# Designing a minibinder against CysQ

The target is 3'(2'),5'-bisphosphate nucleotidase CysQ from Escherichia coli O157:H7.

Target sequence: MLDQVCQLARNAGDAIMQVYDGAKPMDVVSKADNSPVTAADIAAHTVIMDGLRTLTPDIPVLSEEDPPGWEVRQHWQRYWLVDPLDGTKEFIKRNGEFTVNIALIDHGKPILGVVYAPVMNVMYSAAEGKAWKEECGVRKQIQVRDARPPLVVISRSHADAELKEYLQQLGEHQTTSIGSSLKFCLVAEGQAQLYPRFGPTNIWDTAAGHAVAAAAGAHVHDWQGKPLDYTPRESFLNPGFRVSIY

Starting binder: MDFEKEFKEVMEEFKKTGDEDALIAGYEFLKKQFKKAIKEAKSEEEKKRIEQKFAKGFLELLREVIKVQEKV

Co-folded model of the target and the binder:
């Protein structure tokens, strides 16, 4: 199943890249059609929905681009949770840090996840308590890594008073930033040790990265110490959270 | 809603202010309006026209962002 979901994420990434690359000006006459059929996130959504309906026709899908109503999803115990394109700002800014996110939720827990960055051509995946990173055609198992001082991955955004206070109280540390759910993946592969998040997120923003980070040995807890939980709720909002090796 | 015009207005405001957060908020607003317009469309022909207008407007926004990044 994991390999088929990884391939589906690549196919969705290809659809995104057709839009992404079609925006570039061309100085030389080309046969390529540069007009997008639709927005990149909608194109990726269609690819993922069609693929999951074929792969697992009995498993319902919750996608950011067309979420089912509360009445439909409130009793789901197992479902796909999809963000076809996480990092709209990264996509528009063209920094390559946007991702395709596909997660399988079982009884509120992300048991399988794929995070694919098509520009970087990097795929993170997790299933059965193991996490992998694939780049340059090579797939390696990954795990968290302790480091002193810790490397903290943070949002590229403006100053956040809660984040500043957290970092001041943390002691000696270094910081880095990256867009989208890749922040989970930097902790999962052992590059970073902490990812604190105070701003709002929706469940489709975190589920796939959570699956990868947890399978690599990280903890994904809210600020009250409870794991992020994906049991159906009427609201899609997460509390603030921390991804931590500790 | 004229999505081509709306996307152009979002881009012109960004060129004037440099406010990236406002640019993203503008896009997300237009995407919400697009989804509403598709749900309310009364024919496949109307849906297709809406899709084409939205896609064209979005493509032009992306092209303008590329020009800004290249320092032309």

The structures and changes in binding described here are all computed rather than measured.

## Binder helices 2 and 3

The first mutant has glutamate in place of the binder's Phe34, asparagine in place of Leu59, tyrosine in place of Arg63 and aspartate in place of Ile66. Phe34 rests on target Ile42, and the other three surround target Ala23. Computed binding is essentially unchanged, so the starting design remains the current lead. The binder sits differently, giving up those contacts while its Asp66 forms a salt bridge with target Arg94. Gains and losses may cancel.

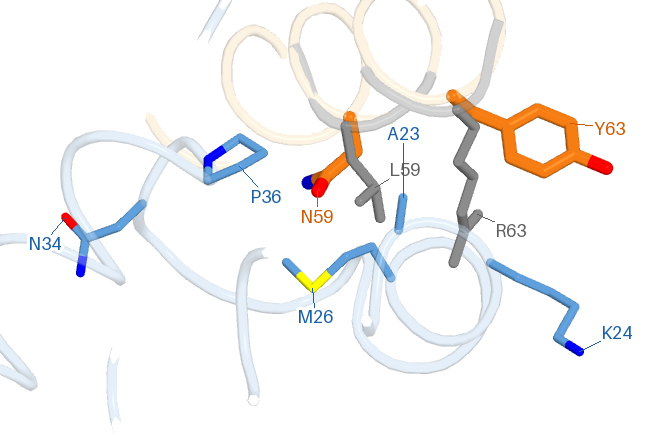
Asparagine in place of Leu59 and tyrosine in place of Arg63 near target Ala23, Lys24, Met26 and Pro36, with the old binder overlaid on the new pose (old side chains gray, new orange, target blue). Throughout, dashed lines are the polar contacts of just the one model drawn; some don't hold up in repeat predictions, and the text doesn't count them.

Next come aspartate in place of Glu20, glycine in place of Ala55 and aspartate in place of Gln69. Glu20 pairs with the charge of target Lys93, Gln69 hydrogen-bonds to that lysine's backbone, and Ala55 touches target Thr38. The mutant is predicted to bind slightly better and becomes the current lead. Both aspartates form salt bridges with target Lys93, and binder Arg63 gains a hydrogen bond to the backbone of target Gly22. The added charge pair plausibly helps, though no edit is isolated.

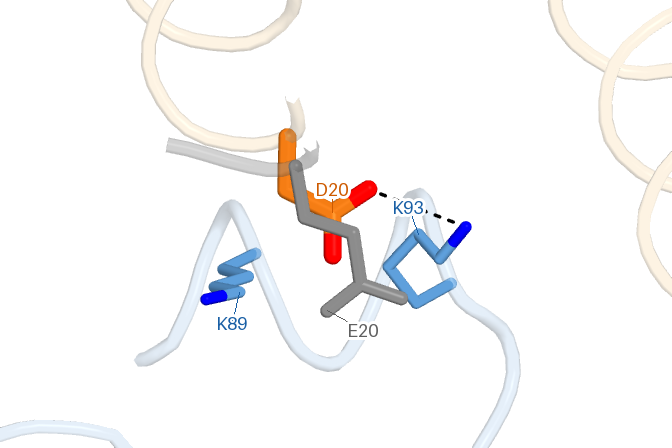
Aspartate in place of Glu20, with target Lys89 and Lys93.

The third mutant puts threonine in place of Ile24, tyrosine in place of Gly55, valine in place of Leu59 and glutamine in place of Asp69. On the target, Ile24 touches Thr88, Lys89 and Ile92, Gly55 grazes Val37 and Thr38, Leu59 meets Gly22 and Ala23, and Asp69 pairs with Lys93. Computed binding goes down. The tyrosine reaches target Val19 and the loop around Pro36, but this apparently cannot offset losses that include position 24's contact with Ile92 and position 69's salt bridge.

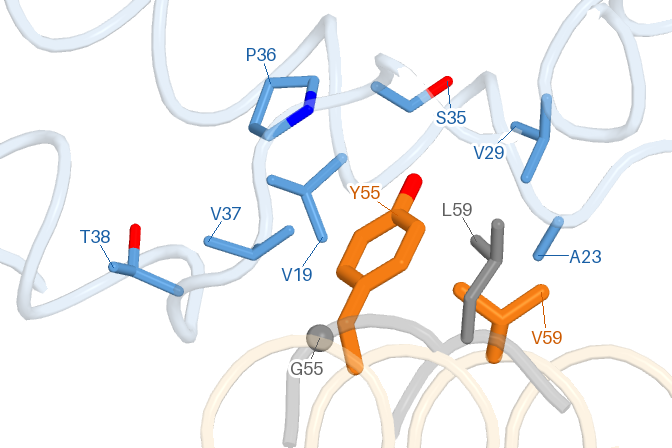
Tyrosine in place of Gly55 and valine in place of Leu59, near target Val19, Ala23, Pro36 and Val37.

## Around target Ile92, Lys93 and Arg94

Tyrosine in place of Phe14 comes with glutamate in place of Arg49, asparagine in place of Lys53 and phenylalanine in place of Leu61. Phe14 only brushes target Lys93, and the others have no stable contact. The combination is predicted to improve binding, and all four edits are carried forward. Binder Tyr14 hydrogen-bonds to target Lys93, and Phe61 reaches target Ile92, although binder Phe58 and Leu62 lose some packing. The added hydroxyl and the larger hydrophobic side chain may both contribute.

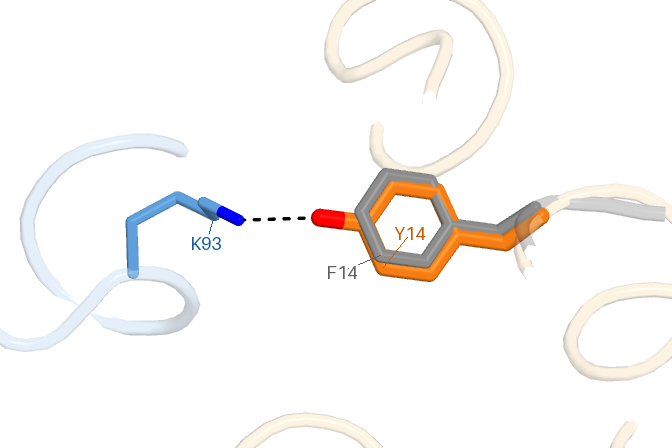
Tyrosine in place of Phe14, with target Lys93.

The next edits are alanine in place of Lys35, lysine in place of Gln52, histidine in place of Lys56 and glutamine in place of Ile66. Only Lys35, paired with target Glu65, and Ile66, against target Arg94, make steady contacts. This mutant underperforms the current lead in silico. The glutamine still touches Arg94, but alanine cannot pair with Glu65, a likely cost.

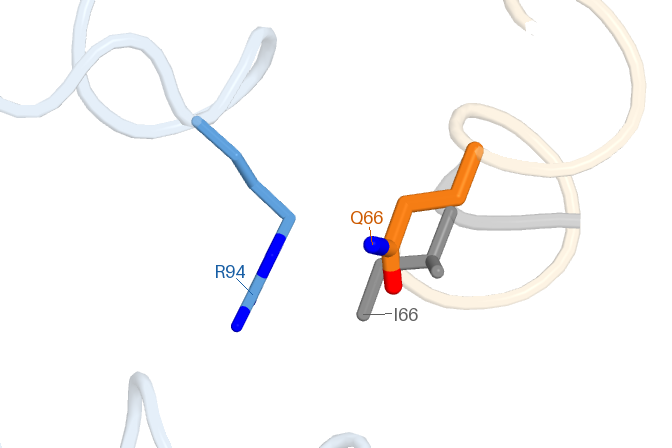
Glutamine in place of Ile66, with target Arg94.

Valine in place of Ile66, which lies against target Arg94, is combined with alanine in place of Lys71, which has no lasting contact. Predicted binding holds level, and neither edit is kept. The shorter valine only grazes Arg94, a loss perhaps balanced by new packing elsewhere, such as binder Phe58 against target Val19.

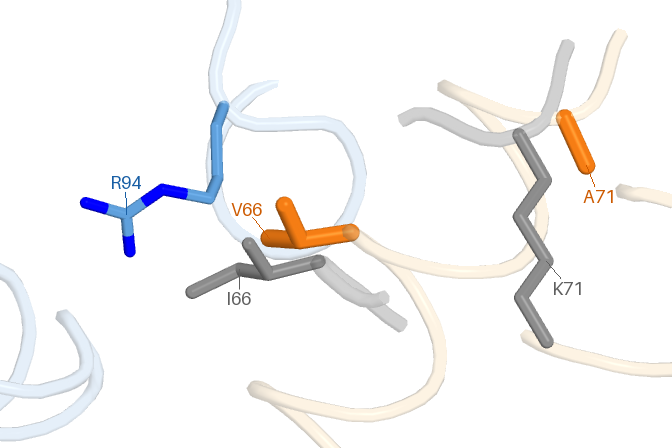
Valine in place of Ile66 and alanine in place of Lys71, with target Arg94.

Another mutant has glycine in place of Asp20, a salt-bridge partner of target Lys93, and threonine in place of Lys56, which has no steady partner. Computed binding drops sharply, and the binder cannot be placed reliably. Glycine removes the charge and may also loosen helix 2.

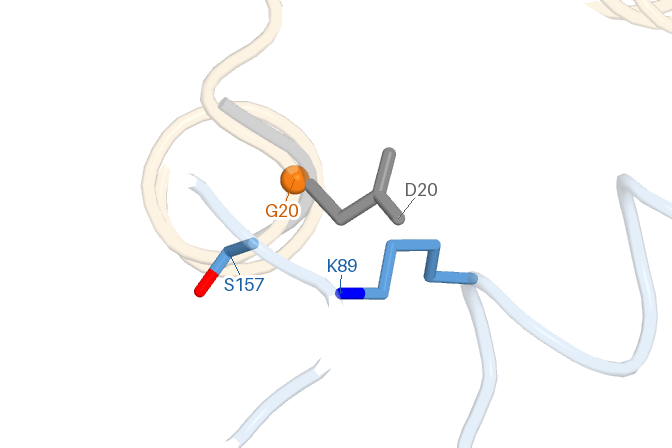
Glycine in place of Asp20, with the old binder overlaid, near target Lys89 and Ser157.

Glutamate in place of Asp20 and methionine in place of Asp69 alter both acids that pair with target Lys93. Together they are predicted to impair binding. The glutamate keeps its salt bridge, while methionine merely lies against target Lys93 and Arg94. The pose shifts, and binder Tyr14 loses its hydrogen bond and Phe61 its packing against target Ile92, probably compounding the missing charge.

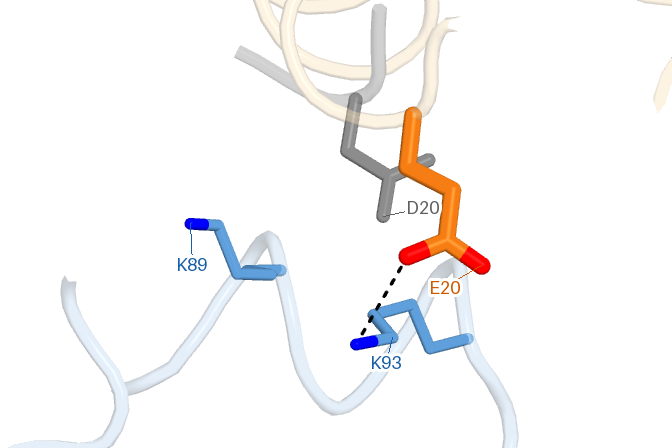
Glutamate in place of Asp20, with target Lys89 and Lys93.

## Binder helix 1 and the target's acidic patch

Isoleucine in place of Met11 and arginine in place of Lys16 change helix 1 positions that lack stable target contacts. The mutant slightly outperforms the current lead in silico and replaces it. Neither new residue engages the target, so the contacts do not explain the gain.

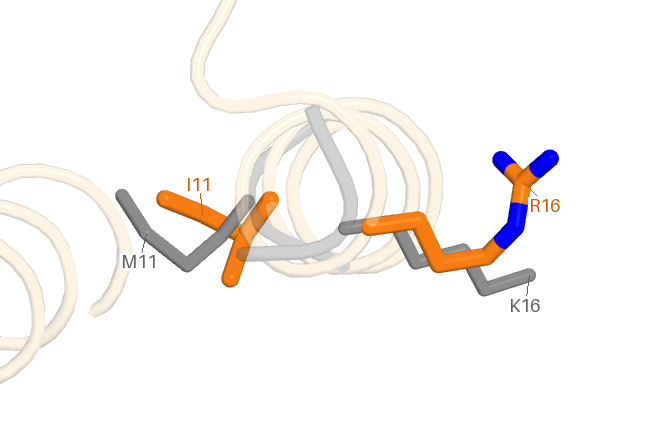
Isoleucine in place of Met11 and arginine in place of Lys16, with no target residue close enough to draw.

The following mutant carries histidine in place of Lys31, methionine in place of Gly55 and tryptophan in place of Leu59. Lys31 bridges target Asp41 and Glu65, while the other two lightly touch target Val37. It is predicted to bind far worse, with no dependable pose. Mostly neutral histidine is probably a poor partner for two acids, and the bulkier helix 3 residues may crowd the target.

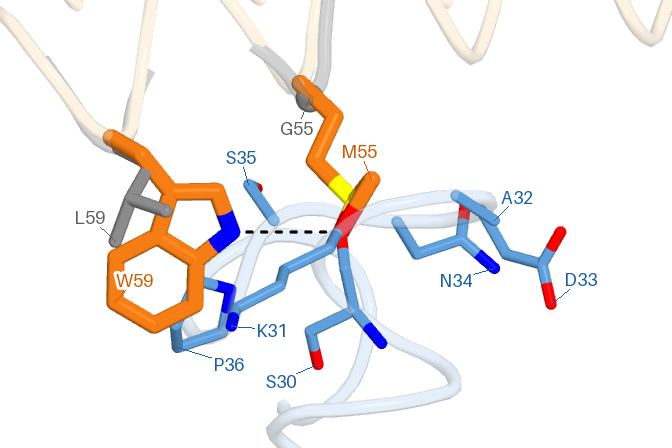
Tryptophan in place of Leu59 and methionine in place of Gly55, with the old binder overlaid, beside target Ser30 to Pro36.

## From target Thr88 to Arg94

Lysine in place of Glu9, methionine in place of Glu28, leucine in place of Phe61 and glutamine in place of Val72 arrive together. Glu28 hydrogen-bonds to target Thr88 and Phe61 touches target Ile92; the others have no steady contact. Computed binding hardly moves, and the current lead stays. Leucine still meets Ile92, while methionine only skims Thr88. New salt bridges from binder Lys31 and Lys35 to target Glu64 may compensate.

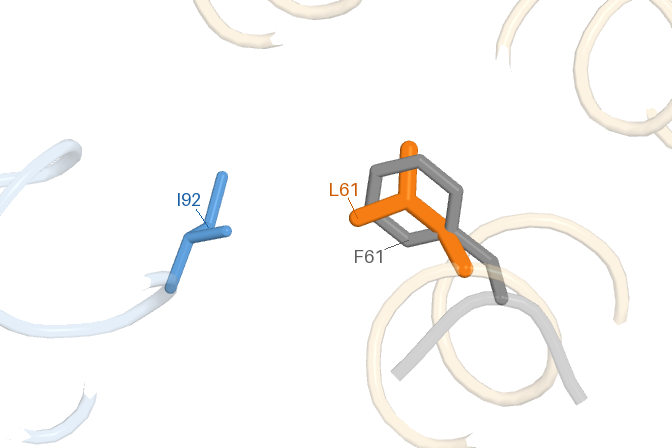
Leucine in place of Phe61, with target Ile92.

The next mutant has glutamine in place of Glu60 and glutamate in place of both Ile66 and Asp69. Glu60 has no stable partner, Ile66 touches target Ala23 and Arg94, and Asp69 pairs with target Lys93. Predicted binding falls. Both glutamates form salt bridges, but position 66 leaves Ala23 and binder Arg63 loses its bond to target Gly22. Exposed charge pairs may be worth less than the contacts they displace.

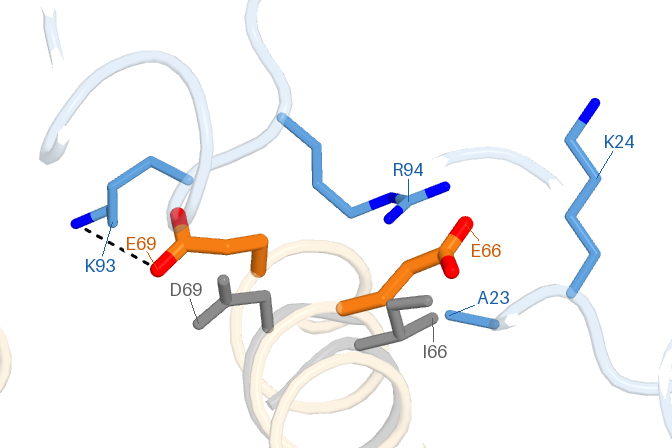
Glutamate in place of Ile66 and Asp69, with target Ala23, Lys24, Lys93 and Arg94.

Serine in place of Glu28 and valine in place of Phe61 change residues that meet target Thr88 and Ile92, respectively. Computed binding goes down steeply, and no convincing pose emerges. Since methionine and leucine are tolerated here, the shorter replacements may lack reach or support the helices less well.

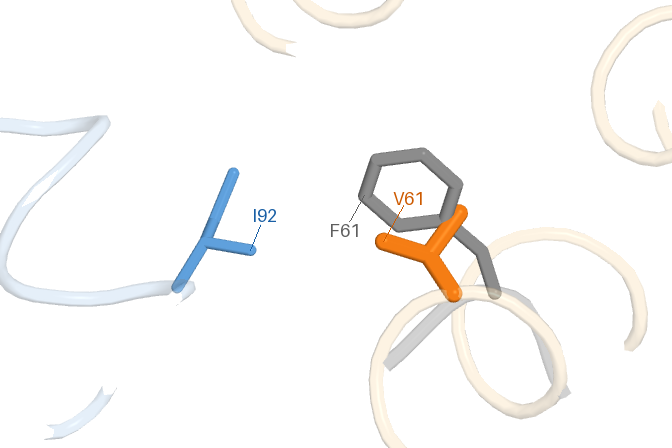
Valine in place of Phe61, with the old binder overlaid, beside target Ile92.

Tryptophan in place of Ile24 is paired with methionine in place of Phe61. Both old residues lie against target Ile92, and Ile24 also touches target Lys89. The edits are predicted to impair binding severely, leaving the binder's placement uncertain. Tryptophan may be too large for this spot, though the methionine could share responsibility.

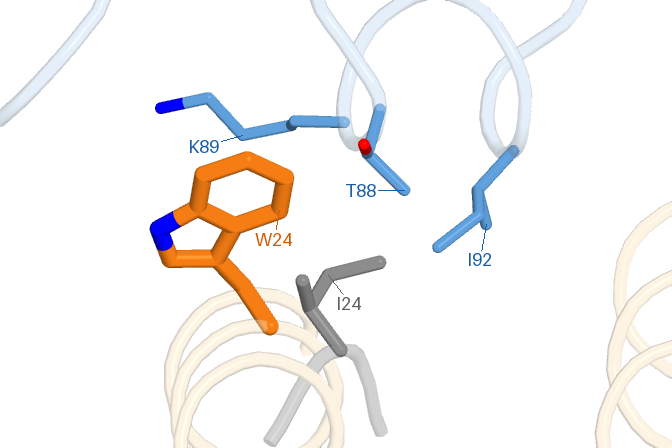
Tryptophan in place of Ile24, with target Thr88, Lys89 and Ile92.

A further mutant puts tryptophan in place of Leu23, asparagine in place of Lys35 and tyrosine in place of Asp69. Leu23 grazes target Ile92, while Lys35 and Asp69 pair with target Glu65 and Lys93. It underperforms by a wide margin in silico and yields no trustworthy pose. Removing charge pairs at both ends of the interface is a plausible cause, as is the added bulk.

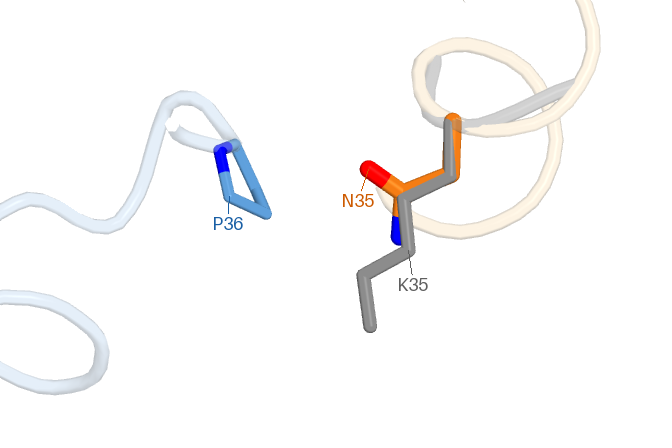
Asparagine in place of Lys35, with the old binder overlaid, near target Pro36.

## The binder's partners for target Lys93

Phenylalanine in place of Tyr14 accompanies tryptophan in place of Asp20, arginine in place of Lys39 and lysine in place of Arg63. Tyr14 and Asp20 hold target Lys93, Arg63 meets target Gly22 and Ala23, and Lys39 has no steady contact. The mutant is predicted to bind much worse. Its pose is too uncertain to read, but losing a hydroxyl and a carboxylate around Lys93 probably matters.

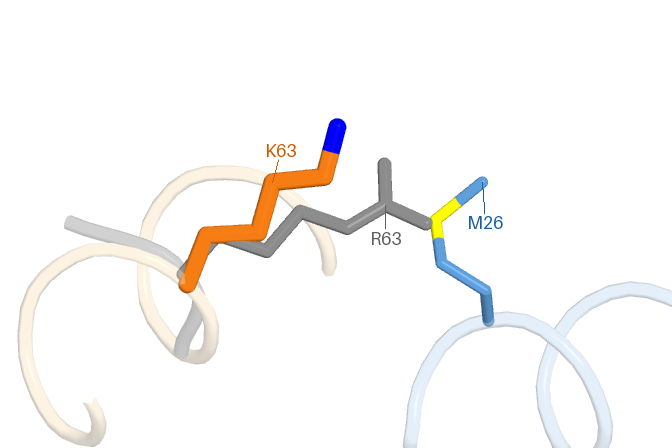
Lysine in place of Arg63, with the old binder overlaid, near target Met26.

Four edits restore starting residues: phenylalanine in place of Tyr14, lysine in place of Arg16, glutamate in place of Asp20 and glutamine in place of Asp69. All the outgoing residues except Arg16 bond to target Lys93. A large fall in computed binding follows. Of those bonds only position 20's salt bridge survives, and binder Tyr27 loses its hydrogen bond to target Asp41. The polar cluster around Lys93 may help position the whole binder.

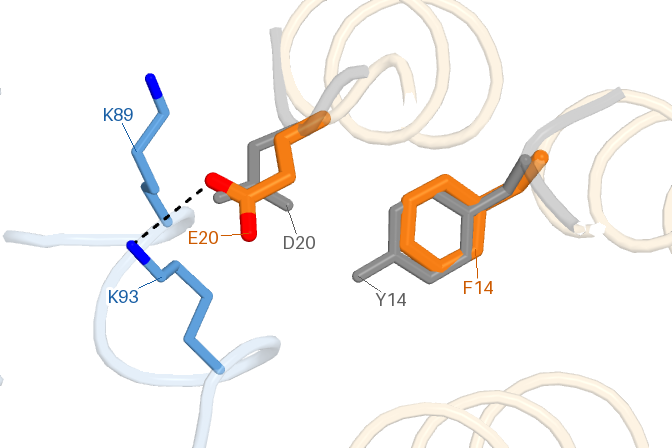
Glutamate in place of Asp20 and phenylalanine in place of Tyr14, with target Lys89 and Lys93.

Arginine in place of Lys8 joins leucine in place of Phe61 and glutamine in place of Asp69. Lys8 lacks a stable contact, Phe61 touches target Ile92, and Asp69 pairs with target Lys93. This mutant is predicted to bind worse. Leucine only brushes Ile92, and glutamine trades the salt bridge for a bond to the lysine's backbone. Because leucine is tolerated in an earlier mutant, the lost charge is the likelier cause.

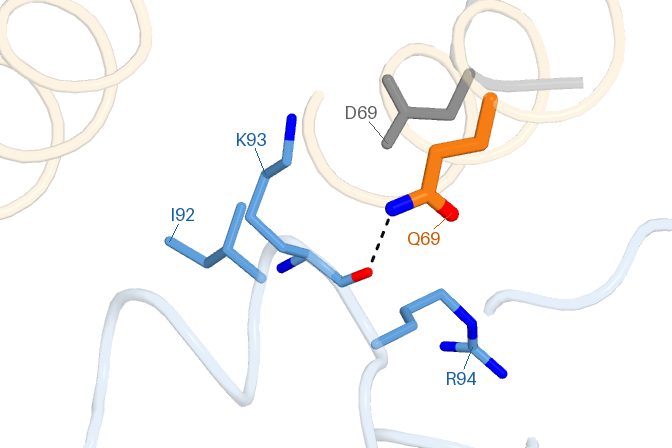
Glutamine in place of Asp69, with target Ile92, Lys93 and Arg94.

Tryptophan in place of Asp20 comes with arginine in place of Gln52 and glutamate in place of both Asn53 and Ile66. Asp20 contacts target Lys89 and Lys93, Ile66 touches target Ala23 and Arg94, and the others have no steady partner. Computed binding goes far down. Tryptophan spreads over target Lys89, Ile92 and Lys93, and binder Glu66 pairs with Arg94. These gains apparently cannot replace the polar bonds to Lys93 lost from binder positions 14 and 20.

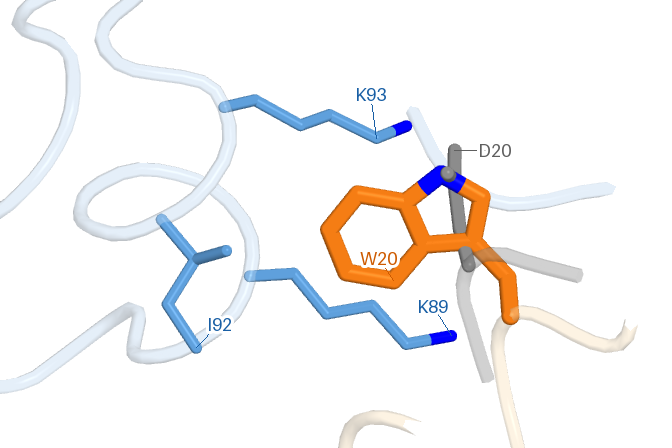
Tryptophan in place of Asp20, with target Lys89, Ile92 and Lys93.

## The whole interface

The best design overall: MDFEKEFKEVIEEYKRTGDDDALIAGYEFLKKQFKKAIKEAKSEEEKKEIEQNFGKGFLEFLREVIKVDEKV

It carries Asp20, Gly55 and Asp69 from the second mutant, Tyr14, Glu49, Asn53 and Phe61 from the fourth, and Ile11 and Arg16 from the ninth. It is predicted to bind far better than the start, with moderate confidence in the modelled interface.

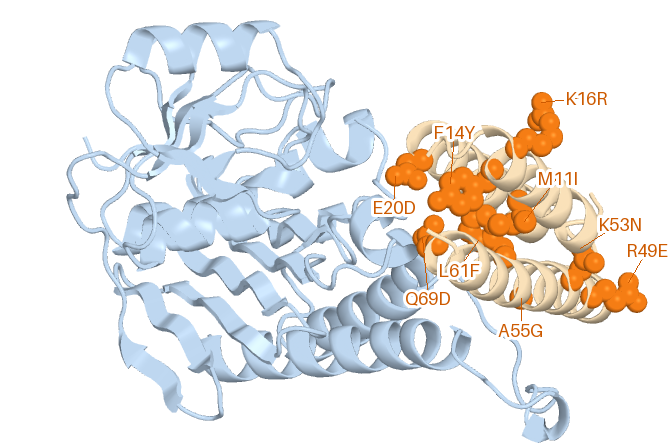
The final complex, with the target pale blue, the binder pale orange and side chains that differ from the start as orange spheres.

The predictions favor surrounding target Lys93 with tyrosine at binder position 14 and aspartates at 20 and 69, while binder Asp21 pairs with target Lys89. Target Ile92 suits a hydrophobic cover from binder Ile24, Tyr27, Phe61 and Val65. Target Asp41 and Glu65 are matched by lysines at binder positions 31 and 35, with Tyr27 adding a hydrogen bond. Along helix 3, binder Phe54 and Phe58 cover target Ala39, while Leu62, Arg63 and Ile66 gather around target Ala23.

The predictions disfavor removing the charge at binder position 20, 31, 35 or 69, introducing tryptophan at 20, 23, 24 or 59, and placing bulky residues at 55. These warnings all come from combined edits, so individual effects remain uncertain. Overall, the predictions favor keeping the Lys93 cluster and its neighboring packing intact over trading them for new contacts at the rim.